# Shaping a nanobody against a putative pterin-4-alpha-carbinolamine dehydratase

The starting design is a 117-residue nanobody that sits across a mostly helical surface of its target, a putative pterin-4-alpha-carbinolamine dehydratase. Every structure and effect on binding described here is a computed estimate, presumably reasonable but never measured.

Target sequence: MMAEREPTCSDAEVEAALAALPGWYLQDGWIRRVFTTDGWPTTLMLVNAIGYVAEAAYHHPDLSVTWGRVIVKLRTHSAGGLTPKDFELARRLEEVVLWRPAGPGLTGTPNAFVRGGDPR

Starting nanobody: QVQLQESGGGLVQPGGSLRLSCAASGSITSSSTVGWYRQAPGKQREPVAISFSGGLILYAEPVKGRFTISRDNAQNKVYLQMNSLKPEDTAVYYCWLEEDPYSPISWGQGTQVTVSS

Residues are numbered sequentially along each chain, without an antibody numbering scheme, and all mutations are in the binder.

The binder's CDR2 loop supplies much of the contact. Its Ile50, Phe52, Leu56 and Leu58 cover a patch that includes target Ala16, Ala17, Ala20, Pro84 and Phe87, while its Ile57 makes a backbone hydrogen bond to target Arg91. Nearby, binder Thr33 in CDR1 and Glu98 in CDR3 meet target Glu13. Each variant is built on, and compared with, the best design so far, called the template.

## CDR2 and its neighbours on the target helices

What is the expected affinity change for the I50Y+L56Y+I57Y variant?

A large decrease. In the template, binder Ile50 rests on target Ala16, binder Leu56 lies against target Pro84, Phe87 and Glu88, and binder Ile57 bonds to target Arg91. The variant cannot be placed reliably, so its new contacts are unknown. Three aromatic rings may be too bulky for this closely fitted loop, but no single mutation can be blamed.

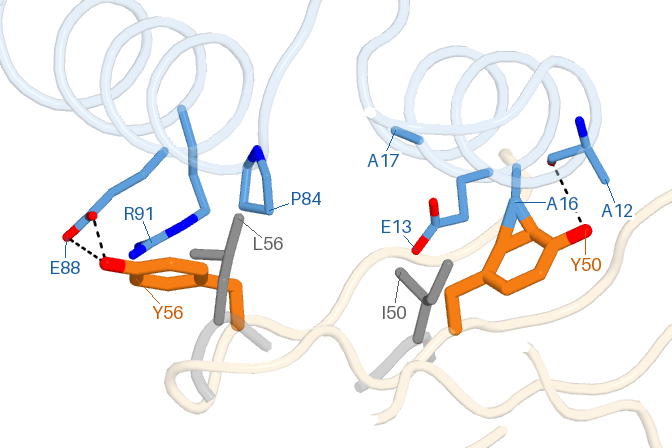
L56Y and I50Y near target Ala16, Pro84 and Glu88, with old side chains in gray, new ones in orange and target residues in blue. Throughout, dashed lines are the polar contacts of just the one model drawn; the text goes by what most predictions agree on, which may be fewer bonds.

Is the predicted effect of T33I+F52Y+L58K on affinity positive, negative, or null?

Strongly negative. Binder Thr33 hydrogen-bonds to target Glu13, binder Phe52 touches target Glu13, Ala17 and Pro84, and binder Leu58 covers target Ala17, Ala20 and Arg91. No trustworthy arrangement emerges for the variant. Isoleucine lacks threonine's hydroxyl, tyrosine adds one in a largely nonpolar spot, and lysine brings positive charge toward an arginine. Any of these could contribute.

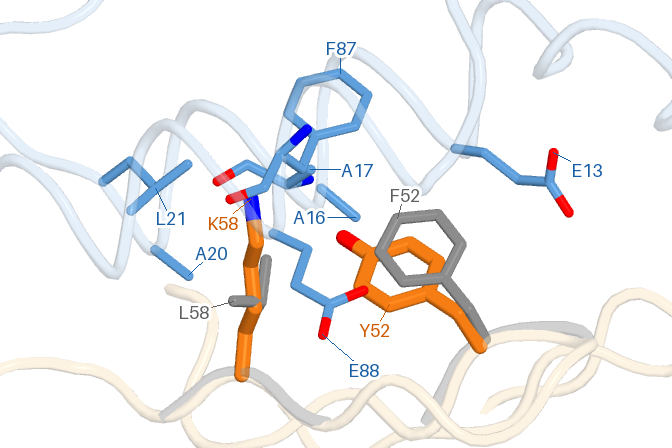
F52Y and L58K, laid onto the template's pose, near target Glu13, Ala17 and Ala20.

Does F52Y+I57Y+W96M bring about stronger predicted binding than the template's?

No, it weakens greatly. The mutations alter the binder ring that lies on target Ala17 and Pro84, the residue whose backbone holds target Arg91, and CDR3's Trp96, which only grazes target Ala16. The variant's position on the target is uncertain. F52Y has now appeared in two unfavorable combinations, which makes it suspect without isolating its effect.

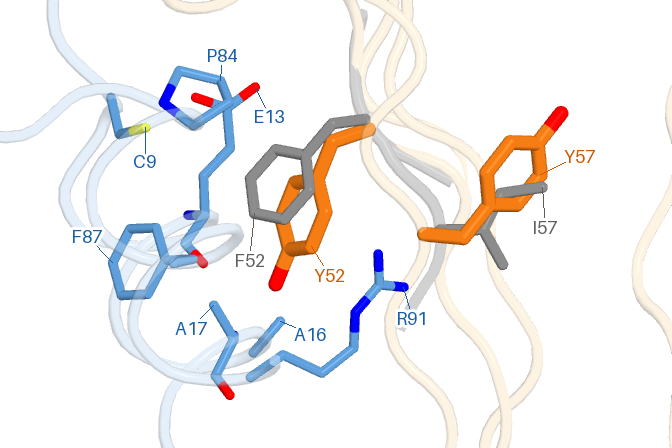
F52Y and I57Y, laid onto the template's pose, near target Ala17, Pro84 and Arg91.

Is F52W+L58D+W96I expected to damage binding to the target?

It is; modelled binding suffers badly, and no dependable complex results. Tryptophan may crowd the space that binder Phe52 fills between target Glu13, Ala17 and Pro84. Aspartate puts a charge where binder Leu58 covers target alanines, and stripping water from a charge is costly. The slight contact of binder Trp96 with target Ala16 is also at stake, so the causes remain mixed.

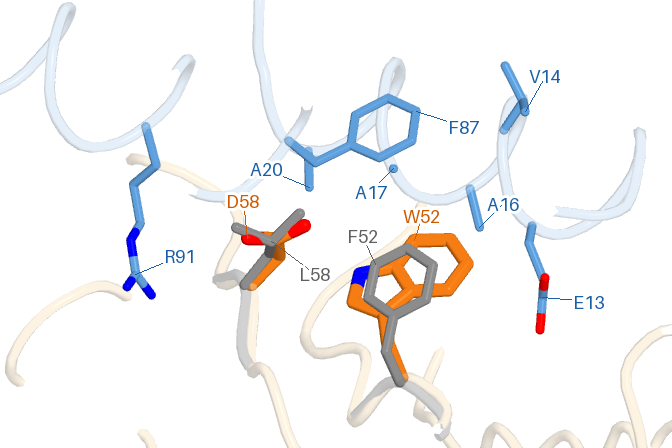
F52W and L58D, laid onto the template's pose, near target Glu13, Ala17, Ala20 and Arg91.

What affinity change is expected for L58F?

A large decrease. Binder Leu58 fits against target Ala17, Ala20 and Arg91, whereas with phenylalanine the nanobody has no well-defined placement. Since this mutation stands alone, it shows that being hydrophobic is not enough here. A broad, rigid ring probably fits less well than leucine's smaller branched tip.

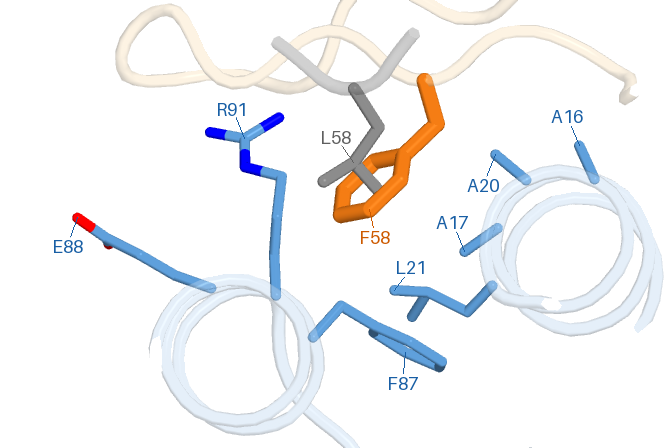
L58F among target Ala17, Ala20, Phe87 and Arg91.

Is the computed effect of W96E on affinity positive, negative, or null?

Negative, by a wide margin. Binder Trp96 merely brushes target Ala16, and the variant gives no reliable pose, so the contacts do not explain the size of the loss. One possibility is that added negative charge is unwelcome near a target helix carrying Glu13 and Glu15.

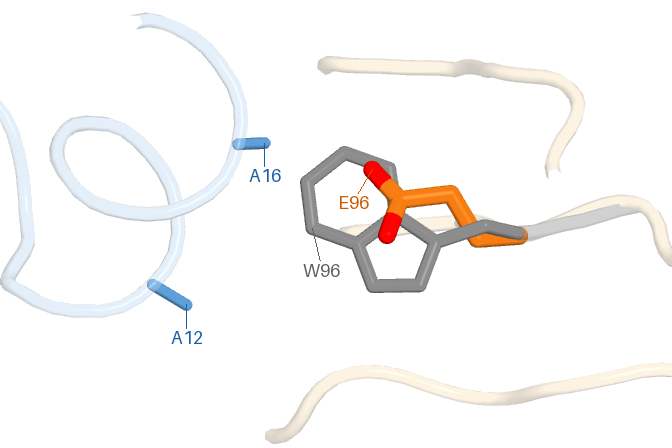
W96E, laid onto the template's pose, near target Ala12 and Ala16.

Does S53T+L56D+Y59F give stronger modelled binding than the template?

No, it is much weaker. Binder Ser53 and Tyr59 only skim target Pro84 and Ala20, respectively, while binder Leu56 is seated on target Pro84, Phe87 and Glu88. The variant's contacts cannot be read with confidence. Aspartate is the likeliest culprit, since it removes nonpolar surface and would face a glutamate, but it is not tested alone.

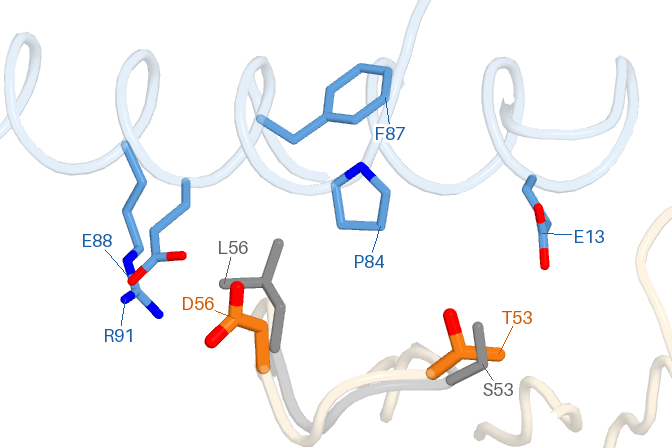
L56D and S53T, laid onto the template's pose, near target Pro84, Phe87 and Glu88.

What is the expected affinity change for the Y59K variant?

A decrease. Tyrosine and lysine at this CDR2 position both make only glancing contact with target Ala20. The visible difference lies elsewhere, as binder Leu56 loses its contact with target Phe87. This suggests that Tyr59 helps position the loop, even though it does little at the interface itself.

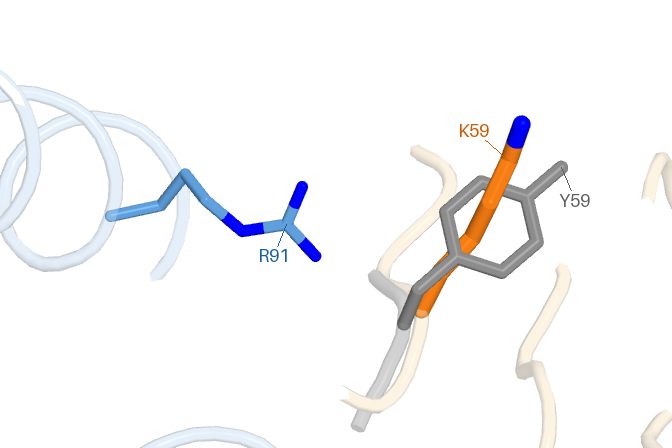
Y59K with target Arg91.

Is the predicted effect of L58A on affinity positive, negative, or null?

Sharply negative. With alanine in place of the leucine that spans target Ala17, Ala20 and Arg91, the binder finds no convincing seat. A lone methyl group probably cannot reach across that surface. Together with L58F, this points to a narrow preference for size and shape at binder position 58.

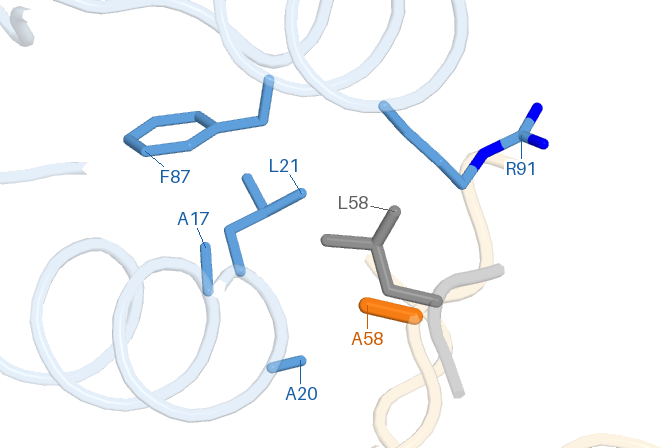
L58A near target Ala17, Ala20 and Arg91.

Does S53G bring about stronger predicted binding than the template's?

No; the two are about level. Binder Ser53 scarcely reaches target Pro84, and glycine makes no consistent contact, so this side chain appears to contribute little. The mutation is not kept, and the starting design remains the template.

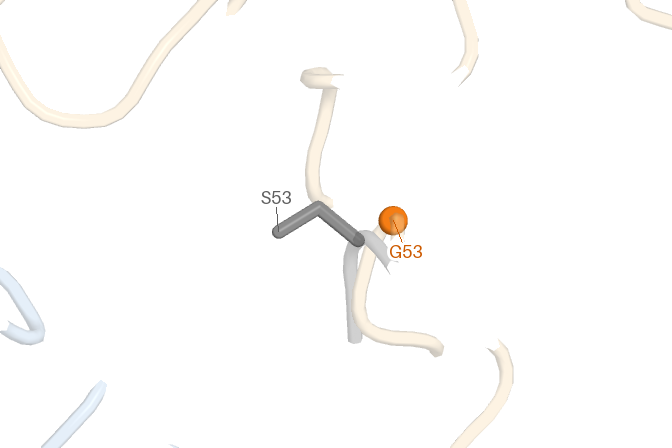
S53G, with no target residue close enough to be drawn.

## Around target Glu13 and Pro84

Is E98N expected to damage binding to the target?

It isn't; predicted binding improves, and this variant becomes the template. Binder Glu98 in CDR3 hydrogen-bonds to target Ser10, but it also presses its negative charge close to that of target Glu13. Neutral asparagine gives up the bond and only lightly touches Glu13.

New contacts appear elsewhere: binder Tyr37 meets target Glu15, binder Phe52 reaches target Cys9, and binder Ala60 settles on target Ala19. Relief from repulsion plausibly lets the nanobody sit more snugly, outweighing the lost hydrogen bond.

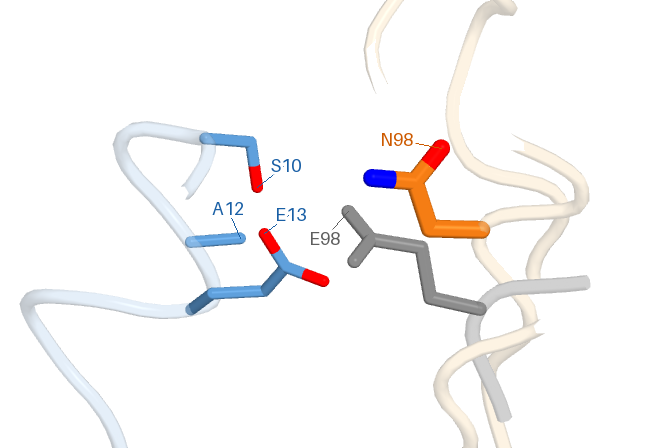
E98N near target Ser10, Ala12 and Glu13.

What affinity change is expected for L56I?

A large decrease. Isoleucine keeps binder Leu56's contacts with target Pro84 and Glu88 but misses Phe87. The backbone bond from binder Ile57 to target Arg91 also disappears, as do the contacts of binder Phe52 with target Glu13 and binder Ala60 with target Ala19. Isoleucine has the same atoms as leucine but branches closer to the backbone, which may leave it the wrong shape to reach Phe87.

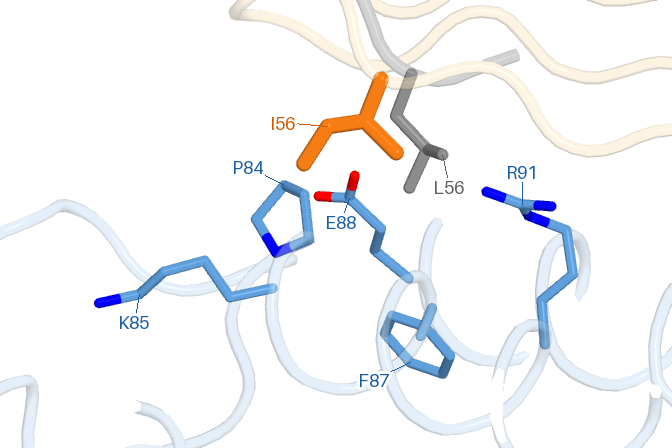
L56I near target Pro84, Phe87, Glu88 and Arg91.

Is the modelled effect of T33N+L56I+N98R on affinity positive, negative, or null?

Negative. Binder Asn33 preserves threonine's hydrogen bond and packing with target Glu13. Binder Arg98 replaces a faint contact with a salt bridge to Glu13 and a hydrogen bond to the backbone of target Thr8. However, binder Ile56 again misses target Phe87. The loss is milder than with L56I alone, suggesting that the other two mutations together partly compensate. The template still carries only E98N.

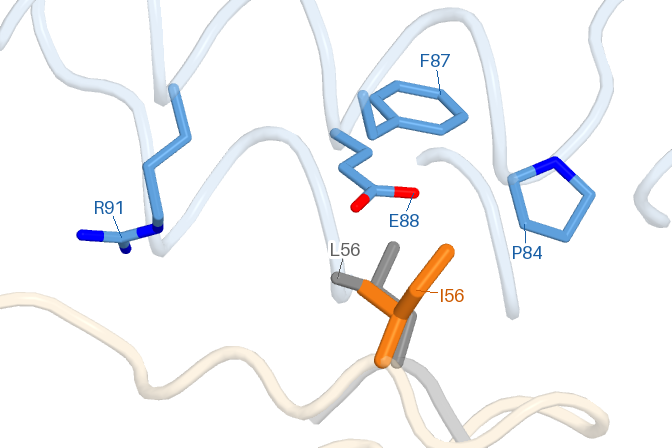
L56I in the combined variant, beside target Pro84, Phe87, Glu88 and Arg91.

Does T33N alone give stronger predicted binding than the template?

Yes, and it joins E98N in the new template. Both threonine and asparagine at this CDR1 position lie against target Glu13 and hydrogen-bond to it, so the local contacts do not explain the gain. Farther away, binder Tyr102 acquires a hydrogen bond to the backbone of target Arg5. The longer amide side chain may hold Glu13 in a geometry that better suits the neighbouring CDR3.

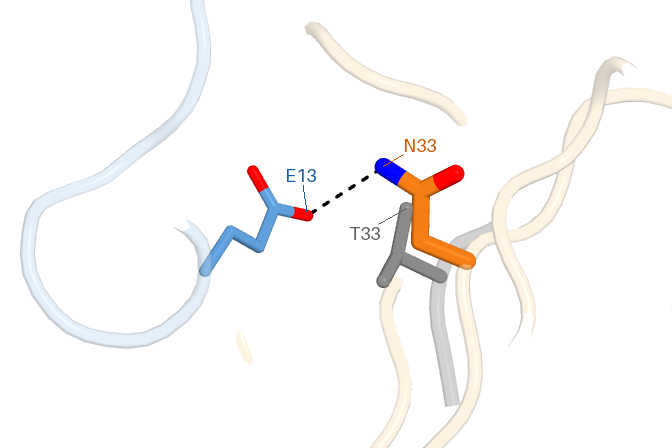
T33N beside target Glu13.

Is W96L+N98R+Y102D expected to damage binding to the target?

It isn't; modelled binding improves, and all three CDR3 mutations are carried forward. Before the change, with Asn33 in place, binder Trp96 rests on target Glu13 and binder Asn98 hydrogen-bonds to it. Binder Tyr102 bonds to the backbone of target Arg5 and leans on target Pro7.

Afterwards, neither Leu96 nor Asp102 keeps a lasting hold on the target, but Arg98 forms a salt bridge with target Glu13 and a hydrogen bond to the backbone of target Thr8. Binder Ile105 gains contact with target Ser10, while binder Ile50 loses one with Glu13. Arginine's charge and reach are the most plausible source of the gain, although no variant separates it from its companions.

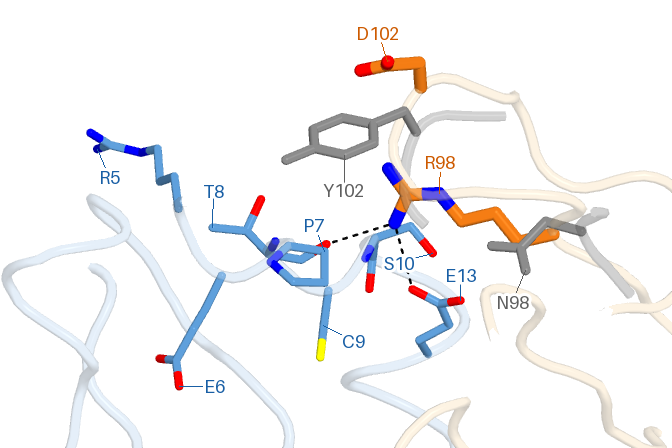
N98R and Y102D near target Arg5, Pro7, Thr8 and Glu13.

## Beside target Ala20 and Arg91

What is the expected affinity change for the L58P variant?

A decrease, so the template keeps its leucine. Proline at binder position 58 still touches target Ala17 but no longer reaches Ala20 or Arg91. Binder Ile57 next door loses its backbone bond to Arg91, and renewed contact between binder Ile50 and target Glu13 does not make up the difference. Proline's compact ring probably covers less surface while also constraining the backbone.

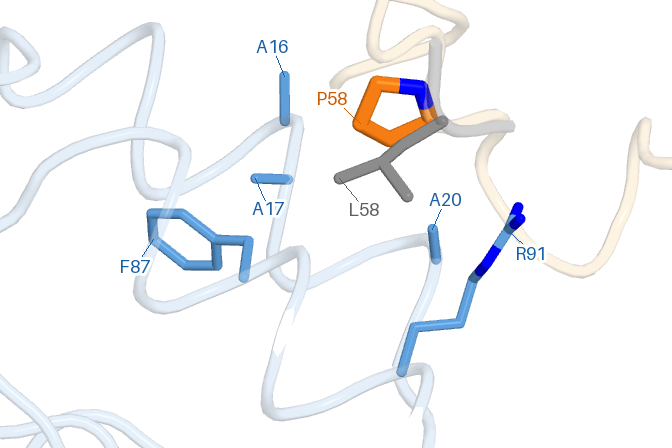
L58P near target Ala17, Ala20 and Arg91.

## The interface as a whole

The best design overall is T33N+W96L+E98R+Y102D relative to the start. It is predicted to bind far better than the starting nanobody, and its interface is modelled with confidence.

Final nanobody: QVQLQESGGGLVQPGGSLRLSCAASGSITSSSNVGWYRQAPGKQREPVAISFSGGLILYAEPVKGRFTISRDNAQNKVYLQMNSLKPEDTAVYYCLLREDPDSPISWGQGTQVTVSS

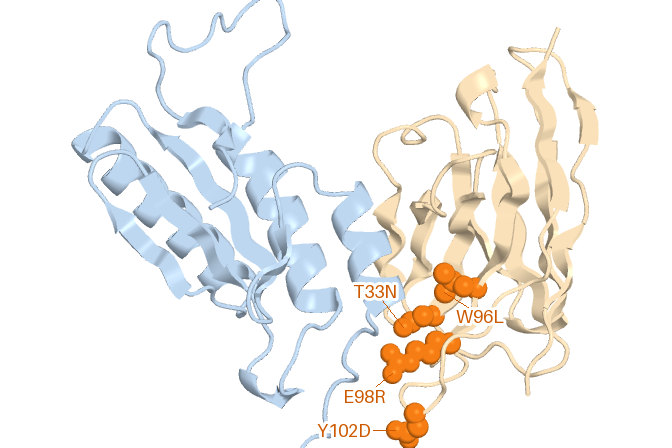
The whole final complex, with the target in pale blue, the binder in pale orange and side chains that differ from the start as orange spheres.

What does this target want from a binder?

The predictions favor a closely fitted hydrophobic CDR2. Binder Ile50 covers target Ala16, and binder Phe52 spans target Cys9, Glu13, Ala17 and Pro84. The clearest preferences are for leucine at binder position 56, reaching target Phe87, and at position 58, lying over target Ala17, Ala20 and Arg91. Between them, the Ile57 backbone bonds to Arg91. The binder's framework extends the interface, with Tyr37 bonding to target Glu15 and with Pro47, Ala60, Glu61 and Lys64 gathered around target Ala19 and Ala20.

Around target Glu13, the predictions favor hydrogen-bond donors and complementary charge: asparagine at binder position 33, and a neutral or, probably better, positive side chain at 98. Binder position 53 tolerates glycine, and 96 and 102 can give up their aromatic rings, at least alongside Arg98.

They disfavor glutamate at binder positions 96 and 98, lysine in place of Tyr59, and even the modest swap of Leu56 for isoleucine. Larger, smaller and backbone-constraining replacements for Leu58 all lower predicted binding. Added bulk or charge elsewhere in the CDR2 patch also looks risky, though that evidence comes only from combined mutations.